Binder design against a nuclear transport factor 2 family protein

A methionine on one of the target's helices lies amid the hydrophobic side chains of the starting binder, a 72-residue minibinder. The target is a nuclear transport factor 2 family protein from Robiginitomaculaceae. Nothing here rests on measurement; all structures and effects are predicted.

Target sequence: MTDLKAIVEAMYNASAVGDFEKVESFLTDDFRVEEAELLPFAGLYTGKQCLRKLFPIVMETMGVVGMERGEMLVGTNSVANKVTLLLSDDNLEPIEMMEVTLFKGDKVCEIRPYYFNPKQAIRACEAQSKANK

Starting binder: KKIIFEFDGKELDKEDVLEKIKDFYKKNSPDSKKSKKIIEFLKGQNPEFQKNYLKVLAESHGFDEVEFIFRR

Structure prediction before any mutation:
Amino acid sequence: MTDLKAIVEAMYNASAVGDFEKVESFLTDDFRVEEAELLPFAGLYTGKQCLRKLFPIVMETMGVVGMERGEMLVGTNSVANKVTLLLSDDNLEPIEMMEVTLFKGDKVCEIRPYYFNPKQAIRACEAQSKANK
Amino acid sequence: KKIIFEFDGKELDKEDVLEKIKDFYKKNSPDSKKSKKIIEFLKGQNPEFQKNYLKVLAESHGFDEVEFIFRR
């Protein structure tokens, strides 16, 4: 039985220090993530190296400067992890979301971000855009 | 609009990339209160991530062509 929790924990630990080579070692070749519509970075991102490109975009666009990890729910071929995104703007509340990781065997084939309140994410992106002038 | 970031040596040096990012903020967003938290977070990232962030940062400020040059 593949230890899905341990894989997701290892992926998060690697991404927390920007070690995307390590993150990519856990992904399928056809890995995908789709970002929610109405966000400036909405769309489908594919391939093993898409996360190293997407993460800086989300950081700059939405002002994400950290992540607090909460409860992890483990399914047969998926892991859902409660995540709180910390923001560079002190006047904005952290963004709560559920990040769902989908597996093919022992490799991650998809990550699905689910924002609890998408308007928080939209407002954070708007505030960041204003700060860039 | 084009910007060039120039590095001494063939290897990506963490402190050098961070200095480029700090300088970019000083020149292009001097009143940004948010850059402090972003810089602090970036200190914990490897230099390849820092470079990718610098590229995205420049693009977000209207530089649609970003070039990195390694000297020596």
């Amino acid at each position: 039985m593949t230890d899905l929790k341990a894989i997701v924990e290892a992926m998060y630990n690697a991404s927390a220090v920007g070690d995307f080579e390590k993150v990519e070692s856990f992904l399928t070749d056809d890995f995908r993530v789709e970002e929610a519509e109405l966000l400036p970075f909405a769309g489908l991102y594919t391939g093993k190296q898409c996360l190293r490109k997407l993460f800086p975009i989300v950081m700059e666009t939405m002002g994400v400067v950290g992540m607090e990890r909460g409860e992890m729910l483990v399914g047969t071929n998926s892991v859902a992890n409660k995540v709180t995104l910390l923001l560079s703007d002190d006047n904005l509340e952290p963004i709560e979301m559920m990040e769902v990781t989908l597996f093919k065997g022992d490799k991650v084939c998809e990550i699905r971000p689910y924002y609890f309140n998408p308007k928080q994410a939209i407002r954070a992106c708007e505030a960041q855009s204003k700060a860039n002038k | 609009k084009k910007i060039i970031f120039e590095f001494d040596g063939k290897e990506l040096d963490k402190e050098d990339v961070l200095e480029k990012i700090k300088d970019f903020y000083k020149k292009n967003s001097p009143d940004s209160k948010k850059s402090k938290k972003i810089i602090e977070f970036l200190k914990g990232q490897n230099p390849e991530f820092q470079k990718n962030y610098l590229k995205v940062l420049a693009e977000s400020h209207g530089f649609d062509e970003v070039e990195f040059i390694f000297r020596r």

That methionine is target M59. The binder meets it with helices 2 and 3, while the loop between them lies along target A16, V17 and G18. Each candidate is made from the template, the best design so far, and compared with it. Mutations are always in the binder.

Problem 1. In your view, is I38->A + L42->R a gain or a loss for binding? Solution. Seemingly a large loss, as predicted. Both helix 2 residues rest against target M59, and I38 also reaches target S88. The candidate has no reliable placement on the target. Shrinking one hydrophobic side chain and charging the other plausibly spoils the cover around the methionine.

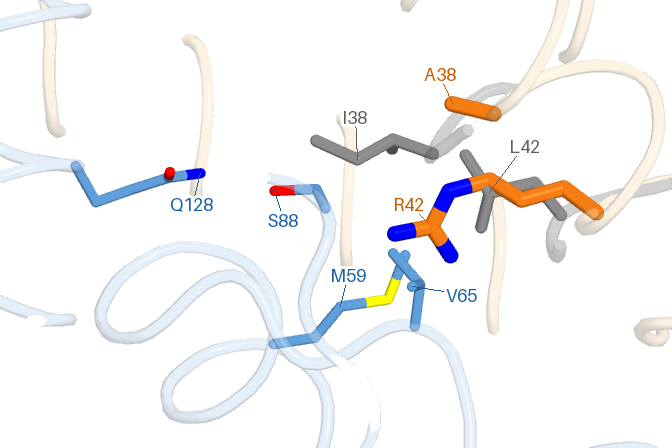
I38->A + L42->R laid onto the earlier pose near target M59 and S88, with old side chains gray, new ones orange and target residues blue. The close-ups each come from a single predicted structure, whose polar contacts are dashed; the text follows the consensus of the predictions, so the two can differ.

Problem 2. Is F49->L + Y53->I neutral for predicted binding? Solution. No, it is highly detrimental. On helix 3, F49 sits among target G18, F20, F55, P56 and M59, while Y53 covers target P56, M59 and E60. With both rings gone, the binding mode becomes uncertain. Smaller aliphatic groups probably cover this broad surface poorly.

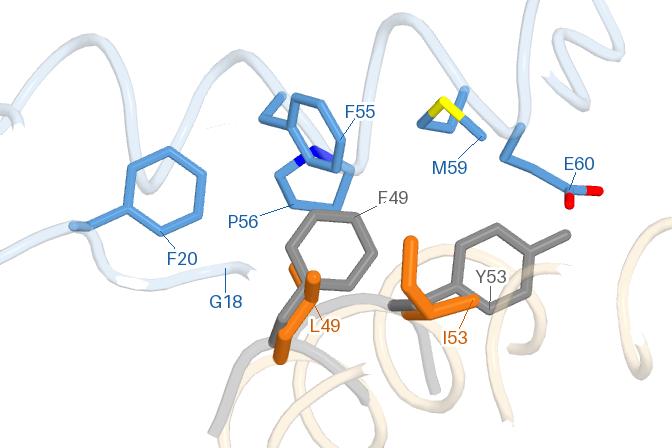
F49->L + Y53->I beside target F20, F55, P56, M59 and E60.

Problem 3. Does F41->D + L42->Q compromise predicted binding relative to the template? Solution. Yes, severely. Binder F41 lies across target M59, V65 and G66, and L42 also meets M59. No dependable complex emerges. Polar groups are costly to strip of water, and this largely nonpolar patch likely offers little in return.

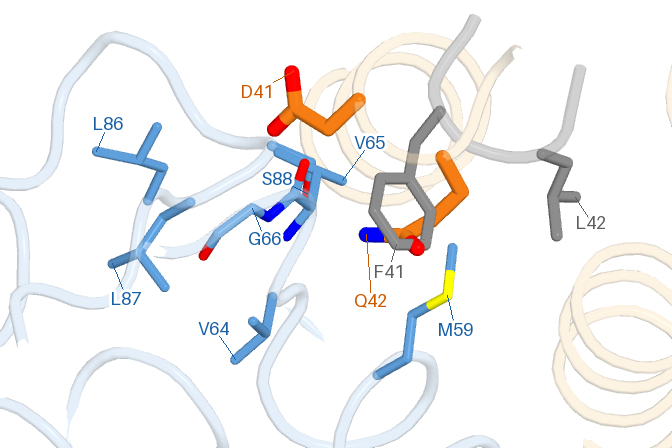
F41->D + L42->Q laid onto the earlier pose near target M59, V65 and G66.

Problem 4. Is K34->A + I38->E expected to be deleterious to binding? Solution. No, it is about neutral, but the binder adopts a different pose. On helix 2, K34 touches target D89 and A131, whereas A34 has no lasting partner. E38 leaves target M59 and S88 for Y114. The tie therefore says little about what the original interface tolerates, and the template stays.

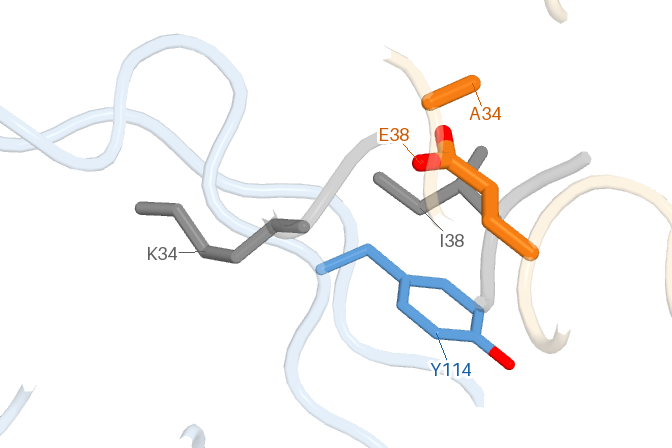
K34->A + I38->E near target Y114, with the old binder laid onto the new pose.

Problem 5. Would you call N52->K + Y53->L a gain or a loss? Solution. A large predicted loss, with no convincing docked arrangement. Binder N52, on helix 3, only grazes target R52 and P56, while Y53 covers target P56, M59 and E60. Lysine may be repelled by the arginine, and leucine may underfill the ring's place; the two effects cannot be separated.

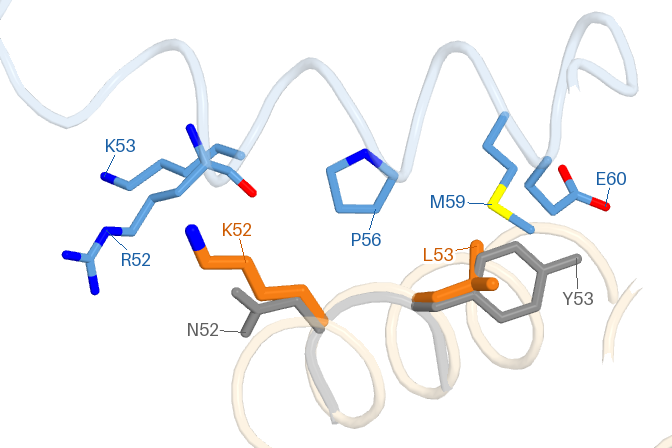
N52->K + Y53->L laid onto the earlier pose near target R52, P56, M59 and E60.

Problem 6. Is Q45->K + S60->R neutral as far as modelled binding goes? Solution. No, it is beneficial. In the loop, Q45 hydrogen-bonds to the backbone of target A16 and G18; K45 keeps the A16 bond and leans on A16 and V17. On helix 3, S60 hydrogen-bonds to target E60, whereas the longer R60 forms a salt bridge with it, bonds to target T61 and touches N132. That charge pairing is an attractive explanation, though neither mutation is tested alone. Binder K33 also gains a salt bridge to target D90, while binder I38, L42 and F49 lose touch with M59. This candidate becomes the template.

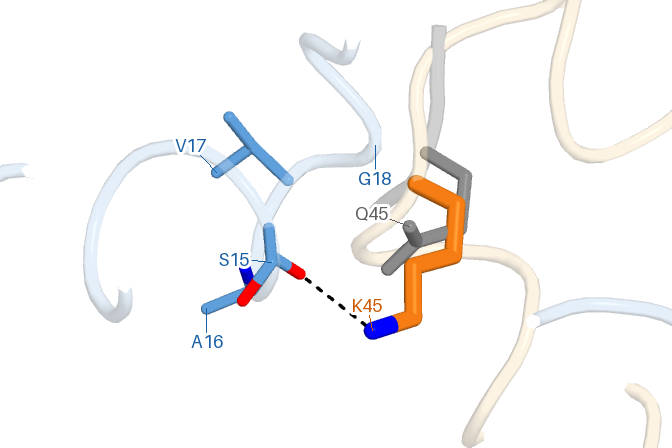
Q45->K beside target S15, A16, V17 and G18.

Problem 7. Does K34->F + G44->H compromise computed binding? Solution. Yes, greatly. Binder K34 now touches target S88 and A131 and hydrogen-bonds to Q128, a bond phenylalanine's side chain cannot make. G44, at the end of helix 2, skims target A16 and V17, where histidine may not fit. The candidate cannot be placed with confidence.

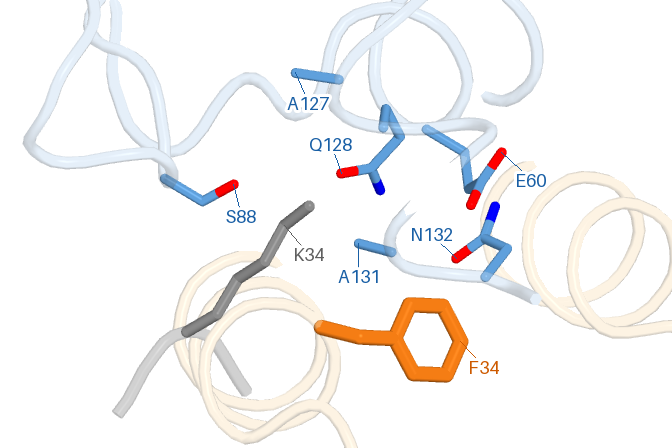
K34->F laid onto the earlier pose near target S88, Q128 and A131.

Problem 8. Is G44->V + L57->K predicted to be deleterious? Solution. Yes, strongly, and the pose is unresolved. Binder G44 only brushes target A16 and V17, as helix 3's L57 does target E60 and N132. Such slight contacts do not explain the result. Valine may strain the turn out of helix 2, or lysine may disturb the binder's own core.

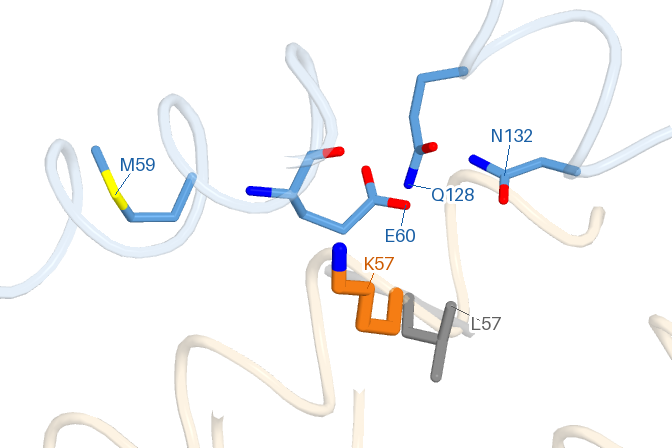
L57->K laid onto the earlier pose near target E60 and N132.

Problem 9. Is E19->Q + V56->A a gain or a loss for binding? Solution. Seemingly neither; the prediction is a wash. Binder position 19, on helix 1, stays clear of the target. On helix 3, A56 keeps valine's contacts with target I57 and E60 but gives up P56. Binder K45 and R60 gain backbone bonds to target S15 and Q128 respectively, while R60 loses T61 and N132. These shifts may cancel, and neither mutation is kept.

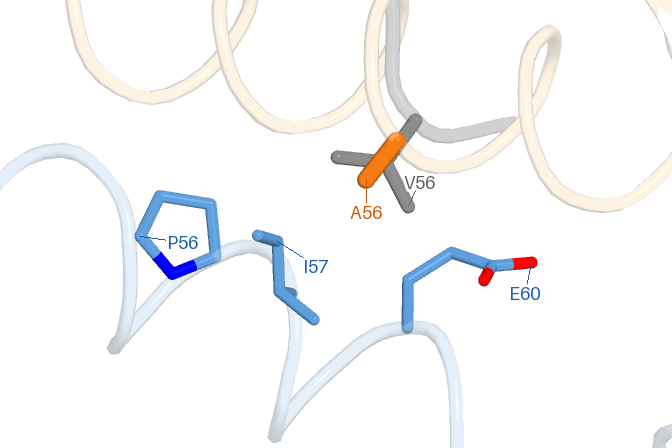
V56->A beside target P56, I57 and E60.

Problem 10. Is K34->R + G44->S a neutral change for predicted binding? Solution. No, it is very detrimental, leaving no trustworthy pose. Arginine preserves the charge that binder K34 holds near target S88, Q128 and A131, and serine adds little bulk near target A16 and V17. The contacts give no clear cause, but the recurring loss of G44 suggests that glycine's small size or backbone freedom matters.

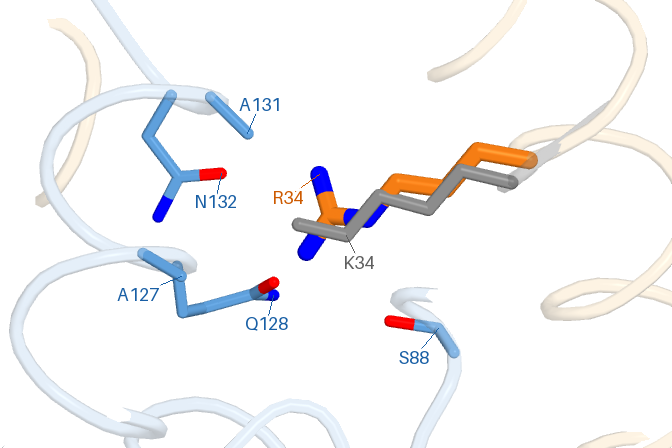
K34->R laid onto the earlier pose near target S88, Q128 and A131.

Problem 11. Does F41->L + F49->Y compromise modelled binding? Solution. No, it roughly matches the template, which stays. Binder F41 spans target M59, V64, V65 and G66, whereas L41 reaches only V65. Y49 keeps the ring against target F20, F55 and P56 and adds G18. Binder K34 also gains a salt bridge to target D89. Retaining a hydrophobic group at 41 and an aromatic one at 49 apparently suffices.

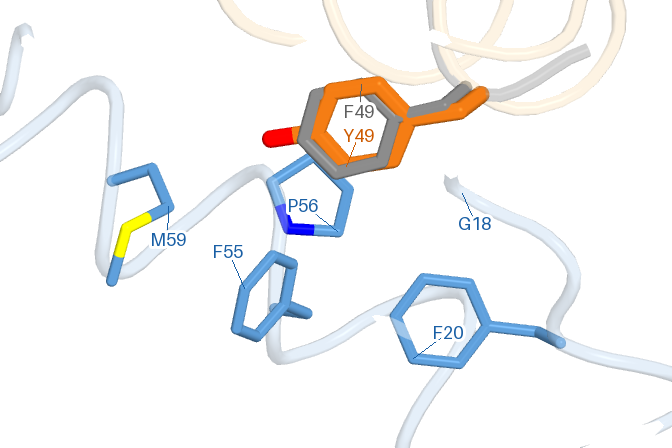
F49->Y beside target G18, F20, F55, P56 and M59.

Problem 12. Is E48->M + Y53->F expected to be deleterious? Solution. Yes, markedly, and the docking becomes unreliable. Binder E48, on helix 3, forms a salt bridge with target R52 that methionine cannot replace. Phenylalanine keeps the ring that Y53 lays on target M59 and E60 but lacks its hydroxyl. Either the charge or the hydroxyl could be the important omission.

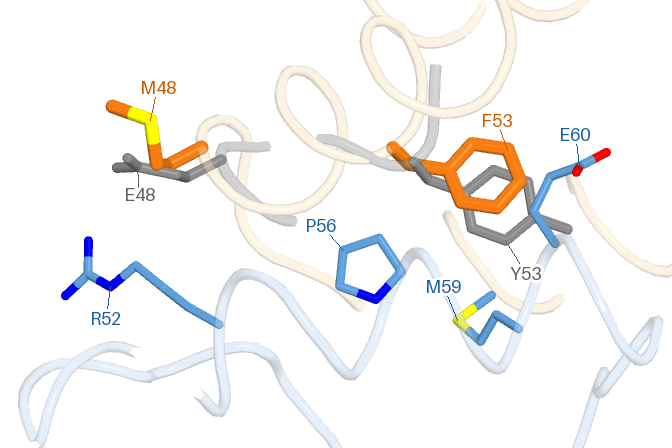
E48->M + Y53->F beside target R52, P56, M59 and E60.

Problem 13. Do you judge F41->Q + G44->A a gain or a loss? Solution. A large computed loss, without a credible bound pose. Glutamine brings a polar amide to the patch that binder F41 covers, target M59 and V64 through G66. Alanine also replaces the glycine beside target A16 and V17, so either mutation could be responsible.

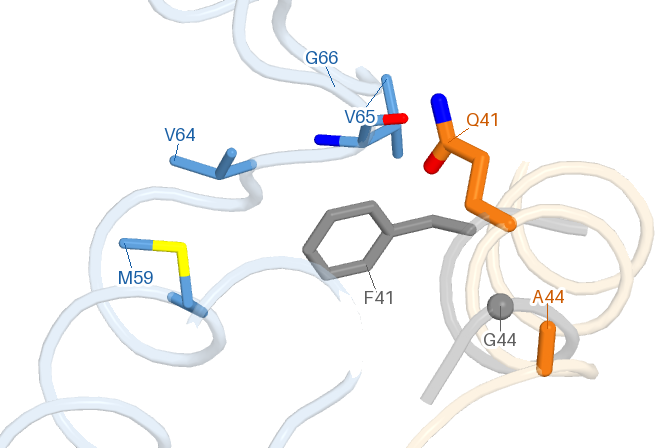
F41->Q + G44->A laid onto the earlier pose near target M59, V64, V65 and G66.

Problem 14. Is K37->M + F41->V neutral for predicted binding? Solution. No, it is sharply detrimental, and no firm placement is found. Binder K37, on helix 2, lies along target V65 and S88 and forms a salt bridge with D90. Methionine removes that charge. Valine, though hydrophobic, is shorter than the leucine tolerated at 41 and may not reach the target's V65 patch.

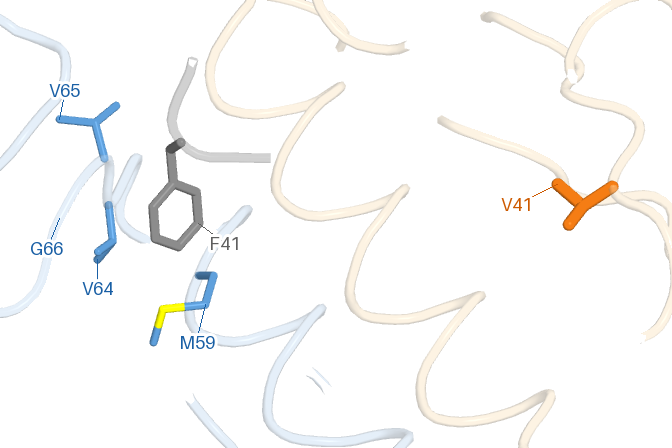
F41->V laid onto the earlier pose near target M59, V64, V65 and G66.

Problem 15. Does D8->S + N46->S compromise expected binding? Solution. No, it about matches the template, which is retained. Binder position 8, on strand 1, has no persistent target partner. In the loop, S46 reproduces asparagine's hydrogen bonds to the backbone of target V17 and G18. The V17 bond joins backbone to backbone, which may explain why another small polar residue serves.

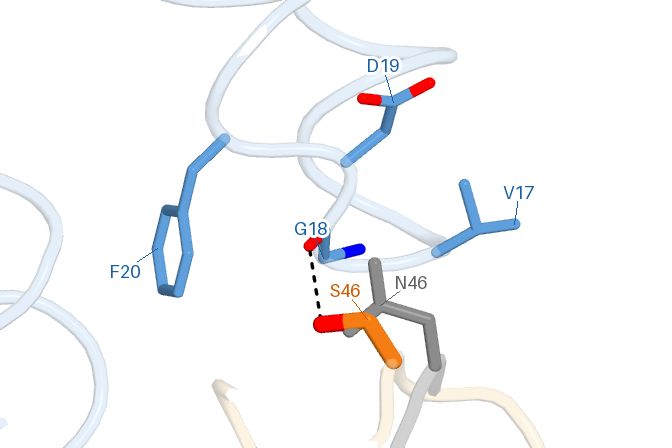
N46->S beside target V17, G18, D19 and F20.

Problem 16. Is Y53->I + R60->Y deleterious to modelled binding? Solution. Yes, heavily so, with the pose left in doubt. Isoleucine removes the ring over target M59 and E60. Tyrosine cannot reproduce the salt bridge from binder R60 to target E60, and may also forfeit the bond to T61. Both mutations thus plausibly weaken the hold on the same target helix.

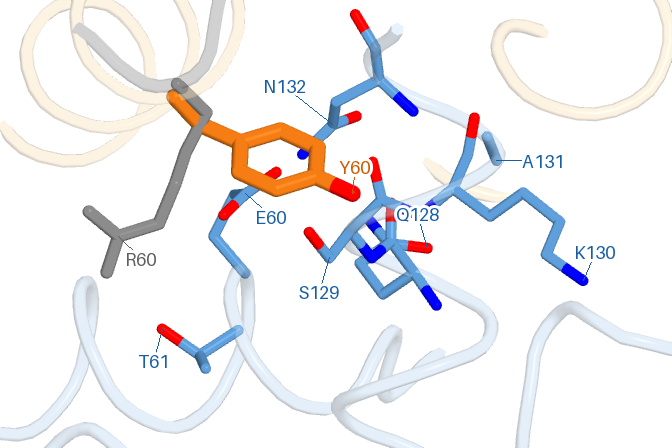
R60->Y laid onto the earlier pose near target E60, T61 and N132.

Problem 17. Is P47->A + V56->A a gain or a loss, in your view? Solution. Seemingly a gain, as predicted. Binder position 47, at the start of helix 3, makes no lasting target contact either way. A56 again keeps target I57 and E60 while releasing P56. Binder K45 gains a backbone bond to target S15, and E48 and L57 settle against target R52 and E60 respectively, though R60 loses its T61 bond. Since V56->A gives only a tie alongside E19->Q, replacing the proline may help, perhaps by relaxing the backbone, but it is never tested alone. Both mutations enter the template.

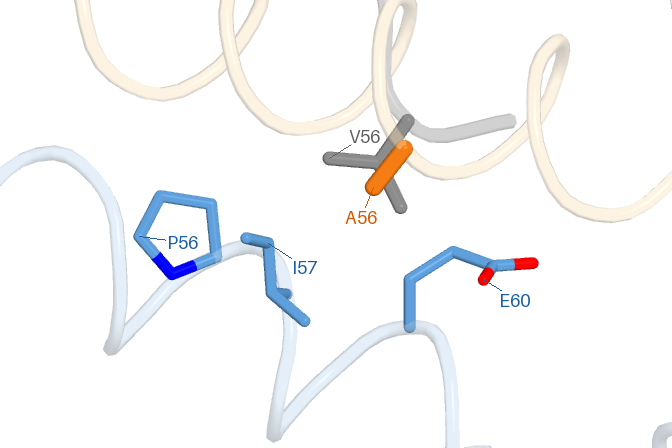
V56->A beside target P56, I57 and E60.

Problem 18. Is G44->F + F49->M neutral as far as predicted binding goes? Solution. No, it is highly detrimental, and no secure binding mode remains. A bulky ring replaces the glycine next to target A16 and V17, while flexible methionine replaces the ring against target G18, F20, F55 and P56. Crowding at one position and a looser fit at the other are both plausible.

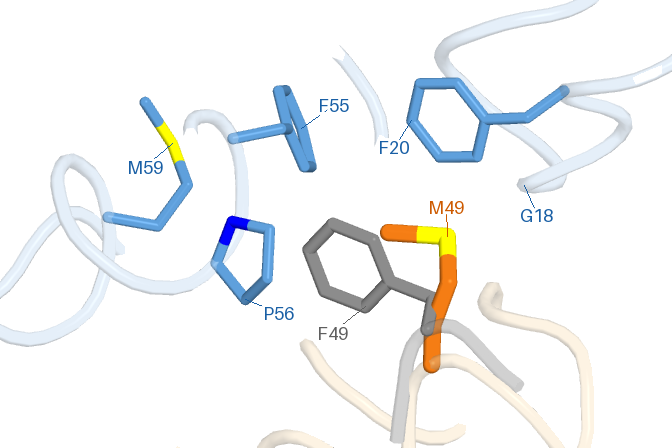
F49->M beside target G18, F20, F55, P56 and M59.

The best design overall is candidate 17, which carries Q45->K + P47->A + V56->A + S60->R. It is predicted to bind far better than the starting design, with a confidently modelled interface.

Final binder: KKIIFEFDGKELDKEDVLEKIKDFYKKNSPDSKKSKKIIEFLKGKNAEFQKNYLKALAERHGFDEVEFIFRR

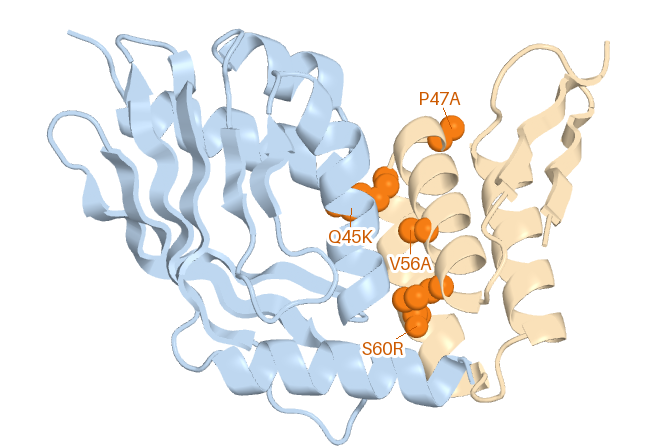
The whole final complex, with the target pale blue, the binder pale orange and side chains that differ from the start as orange spheres.

What does this target want from a binder? Because every candidate pairs mutations, the preferences at single positions are inferences. At the center, the predictions favor a sizeable hydrophobic residue at binder 41 against target M59, V65 and G66: phenylalanine, with leucine tolerated. They favor an aromatic ring at binder 49 against target F20, F55 and P56, and tyrosine at binder 53 over target M59 and E60.

Around that center they favor complementary charges: binder R60 for target E60, binder E48 for target R52, and binder K33 and K37 for target D90. The favored loop uses K45 and a small polar residue at 46 to hydrogen-bond with the target backbone from S15 to G18. Alanine suits binder 47 and 56 in combination.

The predictions argue against polar or short side chains at binder 41, nonaromatic ones at 49, and stripping the hydrophobic pair at 38 and 42 or the charges at 37, 48 and 60. They also favor leaving binder G44 and Y53 alone, since every candidate that replaces either is predicted to bind far worse.